# Point mutations in a nanobody against Daphnia LYR motif-containing protein 2

Target, LYR motif-containing protein 2 from Daphnia: MSSRIPKKVLTLKQFMLRQEVLNLYREVLRTAQKLDGDQKSEIIKWARSDFETHRSQTNEETIRGLLINGRQMVKELQSTIKKTM

Starting nanobody, numbered sequentially like the target: QVQLVESGGGLVQAGGSLRLSCTASGRGFRILNMAWFRQAPGKEREFLATVGWSGGTIYYMDSVKGRFTISRDKGKNTVYLQMDSLKPEDTAVYYCTAVVLGRRLRNYWGQGTQVTVSS

Structure prediction before any mutation:
């Protein structure tokens, strides 16, 4: 069972998707830095929970759909923060 | 607290059309985006389409592009999914989801509505 885990070898496709996921997560964290205390903490919790919910996903098309939805949410969050600040 | 309620599912023959609706209700919240997913028996939940709330920016997965249309009515806190040229493989439970900012950031899911496409 453990020998079937390719933990050291990623295809180019898998590597690129992993980087896109990490970049989205970093963007959420950067967006959260513009907020104070409880709001910042809640957004970080949300991002971690969302990441953990989908981290086992291996289907490329599903991952791309989740990335598209997440990027849309971040864009709207940034706009909302700008208006309330 | 926000609630999402889907409607419009049902049984339709192949080639037919259905229009799904999902309304967000509650107090003291802003919708950031809404999206549609579906889940067929024995399959993973599949993203279909999303719409941003302020600018109305829209994205579709290739599998439904050209056949499904997402739209939103900001005033009613409602997202729609117009489904045309339905195929038996579109049979699934359709879920709406919303990312909502109130005092906290939350991801809400509806209960789902069944769409069955018969040959």
């Amino acid at each position: 069972m453990s020998s079937r885990i390719p933990k050291k070898v990623l295809t180019l496709k898998q590597f690129m998707l992993r980087q896109e996921v990490l970049n989205l997560y970093r963007e959420v964290l950067r967006t959260a830095q513009k907020l104070d205390g409880d709001q910042k903490s809640e957004i970080i919790k949300w991002a971690r929970s969302d990441f953990e919910t989908h981290r086992s996903q291996t289907n490329e098309e599903t991952i791309r759909g989740l990335l598209i939805n997440g990027r849309q949410m971040v864009k709207e969050l940034q706009s909302t923060i700008k208006k309330t600040m | 607290q926000v609630q999402l309620v889907e409607s419009g599912g049902g049984l339709v023959q192949a080639g037919g059309s259905l229009r799904l609706s999902c309304t967000a209700s509650g107090r003291g919240f802003r919708i950031l985006n809404m999206a549609w997913f579906r889940q067929a028996p024995g399959k993973e939940r599949e993203f279909l389409a999303t719409v941003g709330w302020s600018g109305g920016t829209i994205y579709y997965m290739d599998s439904v592009k050209g056949r499904f249309t997402i739209s939103r009515d900001k005033g009613k806190n409602t997202v729609y999914l117009q489904m045309d040229s339905l195929k038996p493989e579109d049979t699934a439970v359709y879920y709406c989801t919303a990312v909502v900012l109130g005092r906290r950031l939350r991801n809400y899911w509806g209960q789902g509505t069944q769409v069955t496409v018969s040959s």

All structures and binding outcomes here are computed, and none has been measured.

## Step 1: T57V/L105R

The double mutation T57V/L105R ranks lower than the starting design, which remains the incumbent (the best design so far). In that design, T57 in CDR2 makes a backbone hydrogen bond to target Q72, and L105 in CDR3 packs against target I43 and W46. The variant cannot be docked reliably, so its contacts are unknown. Arginine may suit that nonpolar patch poorly, but the effects of the two mutations cannot be separated.

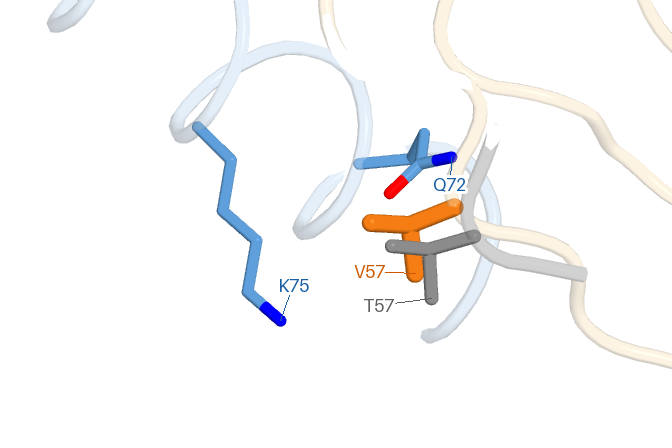
T57V near target Q72 and K75, with the old side chain in gray, the new one in orange and target residues in blue. In every panel, a dashed line is a polar contact in that particular model; some don't hold up in repeat predictions, and the text doesn't count them.

## Step 2: T50R

T50R is predicted to weaken binding sharply and is discarded. In the incumbent, this CDR2 threonine both hydrogen-bonds to target N69 and rests against it. With arginine, no dependable binding mode emerges. A likely reason is that a site fitted to a short polar side chain has no room for a long, charged one.

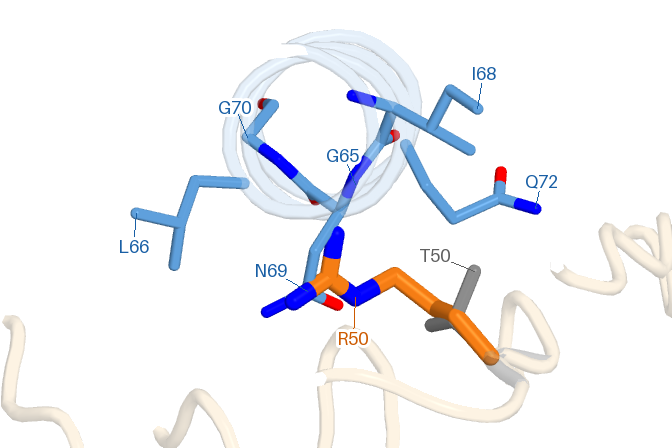
T50R laid onto the earlier design's pose, with target residues including G65, I68, N69 and Q72.

## Step 3: L32H/T57Y

With L32H/T57Y the nanobody is predicted to bind far worse, and neither mutation is kept. L32 in CDR1 lies against target M73, E76 and L77, while the backbone of binder T57 bonds to target Q72. The variant's placement is too uncertain to assign contacts. A polar histidine on a largely hydrophobic surface, a bulky tyrosine in CDR2, or both could be responsible.

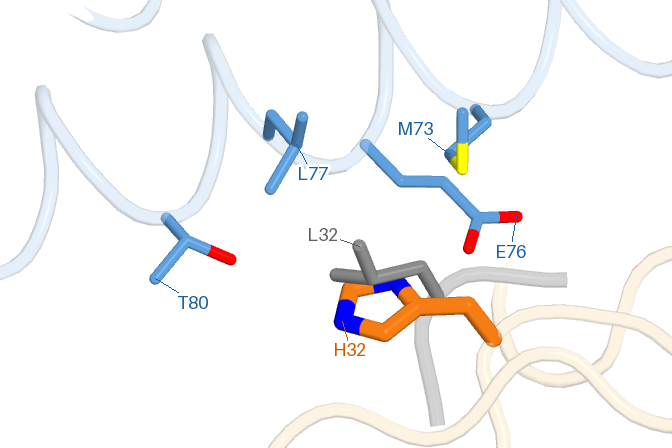
L32H beside target M73, E76, L77 and T80.

## Step 4: G55E

G55E is predicted to strengthen binding greatly and becomes the incumbent. The CDR2 glycine only grazes target E76. The glutamate packs against E76, bonds to it through the backbone and adds a hydrogen bond to target S79.

Elsewhere, binder S54 trades its side-chain bond to target E76 for one to K83. Binder N33 gains packing on target Q72 and binder E44 bonds to target T62, while binder T50 loses its packing on target N69. The gain probably reflects a better-anchored CDR2, which would outweigh the cost of placing two acidic residues close together.

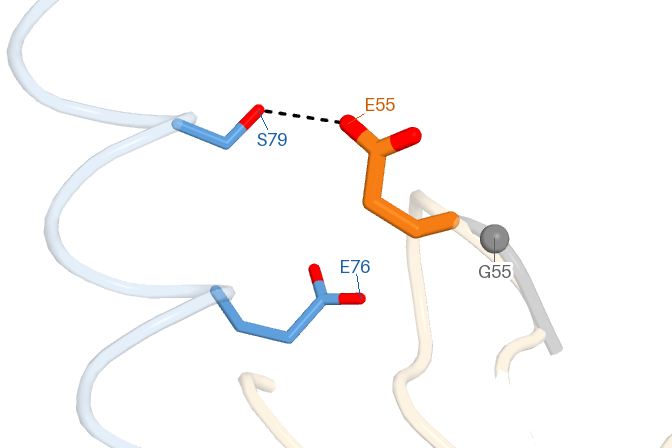
G55E with target E76 and S79.

## Step 5: L32R

L32R is predicted to destabilize the complex severely, so leucine stays. The mutation removes the CDR1 side chain that covers target M73, E76 and L77, and the model finds no convincing way to place the variant. Although arginine could in principle pair with E76, the result suggests that nonpolar packing matters more here. That reading also fits the histidine variant in step 3.

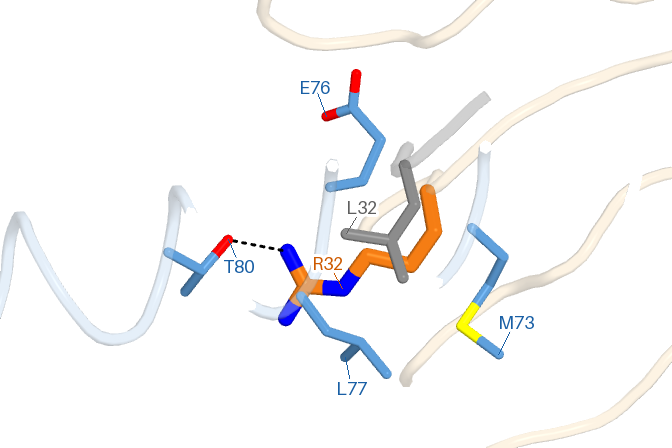
L32R among target M73, E76, L77 and T80.

## Step 6: L105V

The conservative mutation L105V is predicted to impair binding and is not retained. Valine still contacts target I43 and W46, as leucine does, but the surrounding interface shifts. Binder L32 loses its packing on target E76 and L77, and binder N33 loses target Q72. New packing appears from binder T50, E55 and V99 onto target N69, S79 and W46, respectively. The shorter, branched side chain may seat the nanobody differently, at the expense of CDR1.

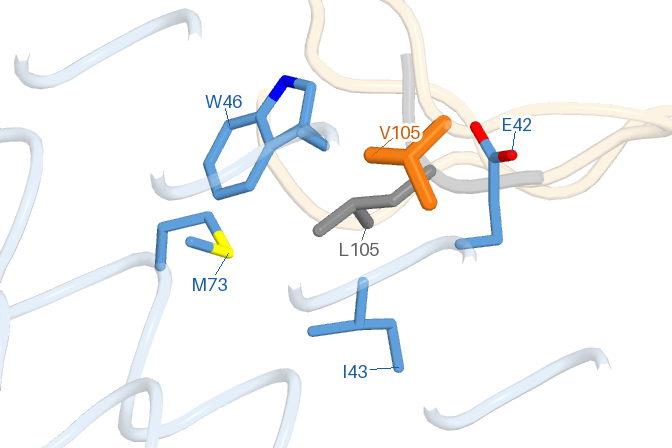
L105V facing target E42, I43, W46 and M73.

## Step 7: V99I

V99I leaves predicted binding essentially unchanged, and the incumbent stands. Valine and isoleucine at this CDR3 position both pack against target M73, so the extra carbon reaches no new partner. Binder N33 gains a hydrogen bond to the backbone of target N69, with no evident benefit.

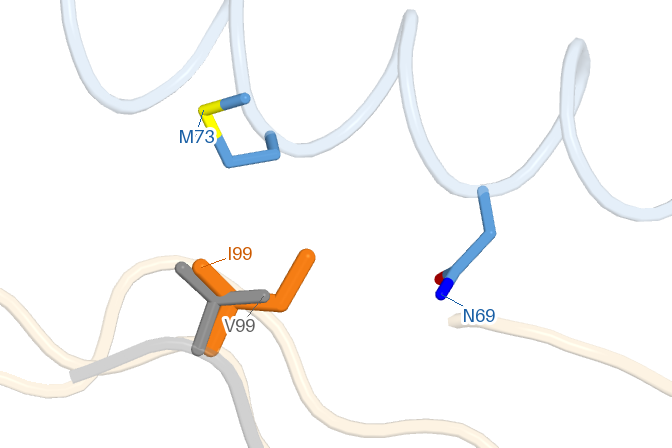
V99I near target N69 and M73.

## Step 8: N33R

N33R ranks far below the incumbent and is dropped. The CDR1 asparagine hydrogen-bonds to target N69 and fits against Q72 and M73 on the same helix. The arginine variant has no trustworthy docked structure. As at binder position 50, which also faces target N69, the likeliest explanation is that a large charged side chain does not fit.

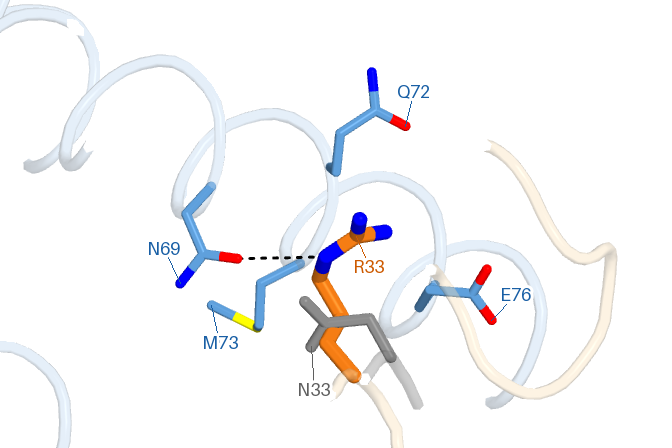
N33R with target N69, Q72, M73 and E76.

## Step 9: R104S

R104S is predicted to improve binding and joins G55E in the incumbent. The CDR3 arginine packs against target E42 and forms a salt bridge with it. Serine keeps the packing and hydrogen-bonds to the E42 backbone instead. Binder L101 also gains contact with target L77, while framework M61 loses contact with target E61.

An exposed salt bridge often contributes little, because water competes for both charges and a flexible side chain must be held still. The short serine may let CDR3 settle more snugly against the target.

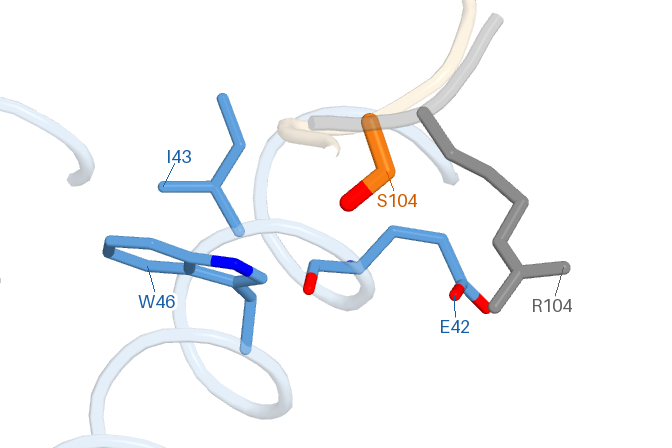
R104S beside target E42, I43 and W46.

## Step 10: R30D/L105G

Together, R30D and L105G are predicted to weaken binding substantially, and both are discarded. R30 in CDR1 rests on target T80, whereas aspartate holds no lasting contact. Binder L105 packs against target I43, W46 and M73, and glycine replaces all of this with a backbone-to-backbone hydrogen bond to W46.

Hydrogen bonds from binder T57, G102 and S104 to target K75, Q39 and E42, respectively, also disappear, while binder T50, E55 and V99 gain some packing. Losing the leucine is a plausible cause given step 6, but R30D may contribute.

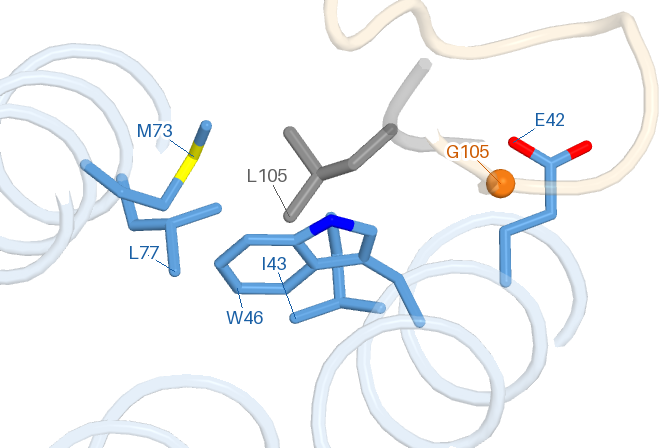
L105G with target E42, I43, W46, M73 and L77.

## Step 11: V99Y/N107Q

The CDR3 pair V99Y/N107Q is predicted to stabilize the complex, and both mutations are carried forward. Binder V99 contacts only target M73, whereas tyrosine spans M73 and W46. Binder N107 has no persistent partner, and glutamine just brushes target W46 and N69. Binder N33 adds a hydrogen bond to the target N69 backbone, and binder T57 loses its bond to target K75.

An aromatic ring is well suited to packing against methionine and tryptophan, and it reaches further than the isoleucine of step 7. Neither mutation is tested alone, however, so the gain belongs to the pair.

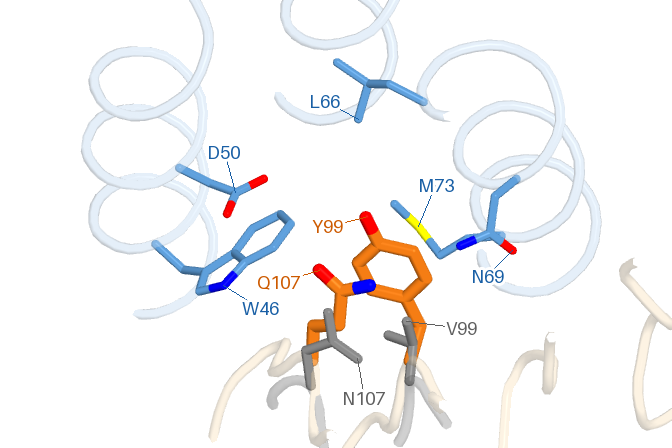
V99Y/N107Q with target W46, D50, L66, N69 and M73.

## Step 12: T97G

T97G ranks about level with the incumbent and is not adopted. This threonine at the base of CDR3 makes only glancing contact with target N69, and glycine makes no consistent contact. Binder Y99 gains packing on N69, and the backbone of binder L105 bonds to target W46. The threonine side chain appears to contribute little to the interface.

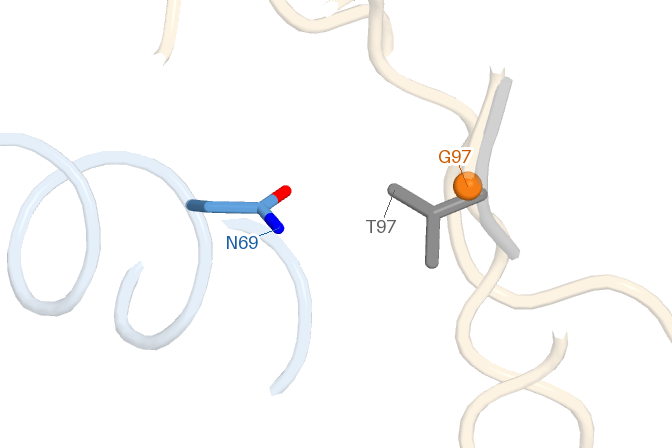
T97G near target N69.

## Step 13: N33S

Predicted binding is much the same with N33S, so asparagine remains. Serine gives up the hydrogen bonds to the side chain and backbone of target N69 and only skims target Q72 and M73. Binder L32 also loses contact with M73, while binder Y99 gains packing on N69, perhaps in compensation. Taken with step 8, this suggests that staying compact matters more at position 33 than making those hydrogen bonds.

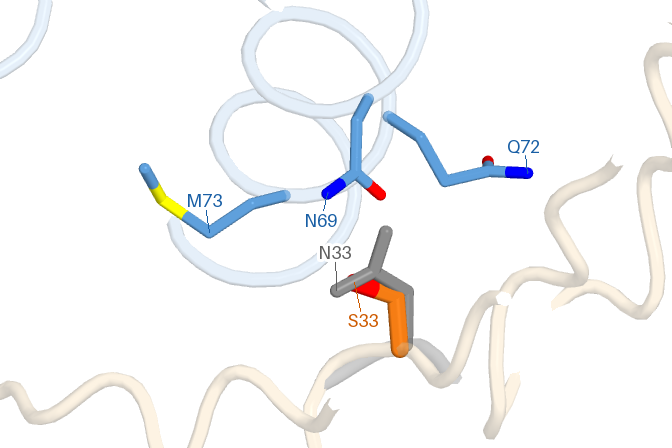
N33S beside target N69, Q72 and M73.

## Step 14: S104D

The S104D variant is predicted to bind worse, and the incumbent keeps serine. Aspartate still packs against target E42, but it loses serine's hydrogen bond to the E42 backbone and brings a negative charge close to the glutamate. Repulsion and the missing bond probably both count. Of the three residues tried here, the small neutral hydrogen-bond donor ranks above either charged one.

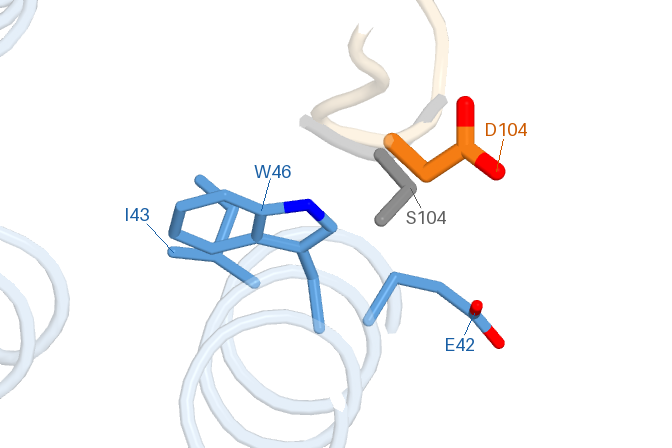
S104D with target E42, I43 and W46.

## Step 15: L105E

L105E is predicted to impair binding severely and is set aside. Leucine lies against target I43, W46 and M73, whereas glutamate leaves W46 and M73 and contacts Q39, E42 and I43. Binder R106 picks up W46, but binder R30 loses target T80, and binder G102 and S104 lose their hydrogen bonds to the target. Since the valine, glycine and arginine variants also rank lower (the latter two with a second mutation), this site appears to need both the size and the hydrophobicity of leucine.

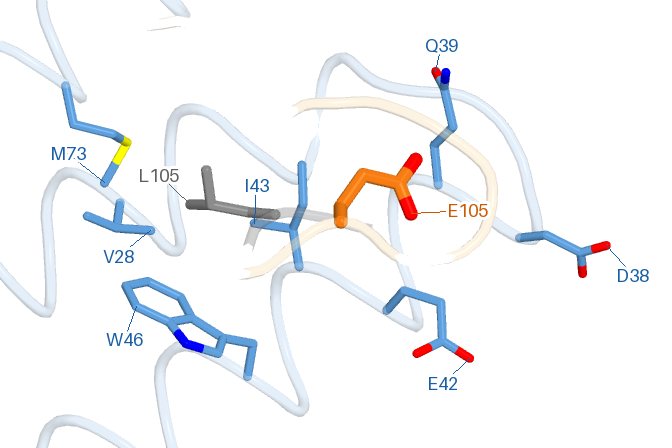
L105E among target residues including Q39, E42, I43, W46 and M73.

## Step 16: G56S

G56S makes no appreciable difference to predicted binding, and the incumbent is unchanged. The CDR2 glycine is at the very edge of target E76, and serine has no regular contact with the target. Binder S54 regains its side-chain hydrogen bond to E76 without a clear effect. Unlike the neighboring E55, the new side chain seems to find no partner.

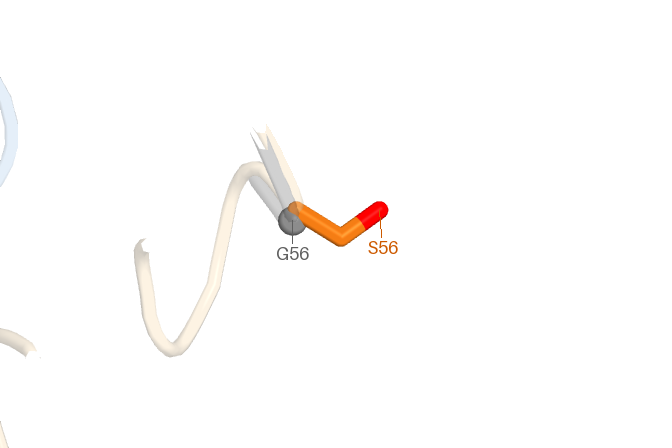
G56S, with no target residue close enough to be drawn.

## The final design

The best design overall is the incumbent from step 11, which carries G55E/V99Y/R104S/N107Q. It ranks far higher than the starting nanobody, and its interface is modelled with confidence.

Final sequence: QVQLVESGGGLVQAGGSLRLSCTASGRGFRILNMAWFRQAPGKEREFLATVGWSEGTIYYMDSVKGRFTISRDKGKNTVYLQMDSLKPEDTAVYYCTAYVLGRSLRQYWGQGTQVTVSS

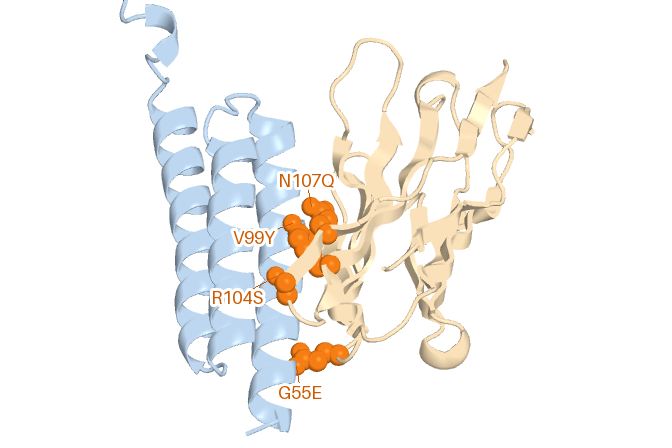
The whole final complex, with the target in pale blue, the binder in pale orange and the side chains that differ from the start as orange spheres.

## What the target wants from a binder

The predictions favor hydrophobic coverage of the helical surface formed by target I43, W46, M73 and L77. Binder L105 and L32 appear central, and every variant that replaces either ranks lower. Binder Y99, favored as a pair with Q107, spans target W46 and M73, and binder L101 adds packing on L77.

Beside this patch, the predictions favor well-placed hydrogen bonds. The backbone of binder residues 53 to 55 engages target E76, with binder E55 reaching target S79 and binder S54 reaching target K83. Facing target N69, compact polar residues fit: threonine at binder position 50, and asparagine or serine at 33. Facing target E42, serine is preferred at binder position 104. Binder F47 and Y59 add aromatic packing around target I68, although neither is varied, and positions 56 and 97 tolerate the small changes tried.

The changes to avoid, according to these predictions, are arginine at binder positions 32, 33 or 50, a smaller or charged residue at 105, and an acid at 104. An opposite charge nearby on the target is not in itself a reason to choose arginine.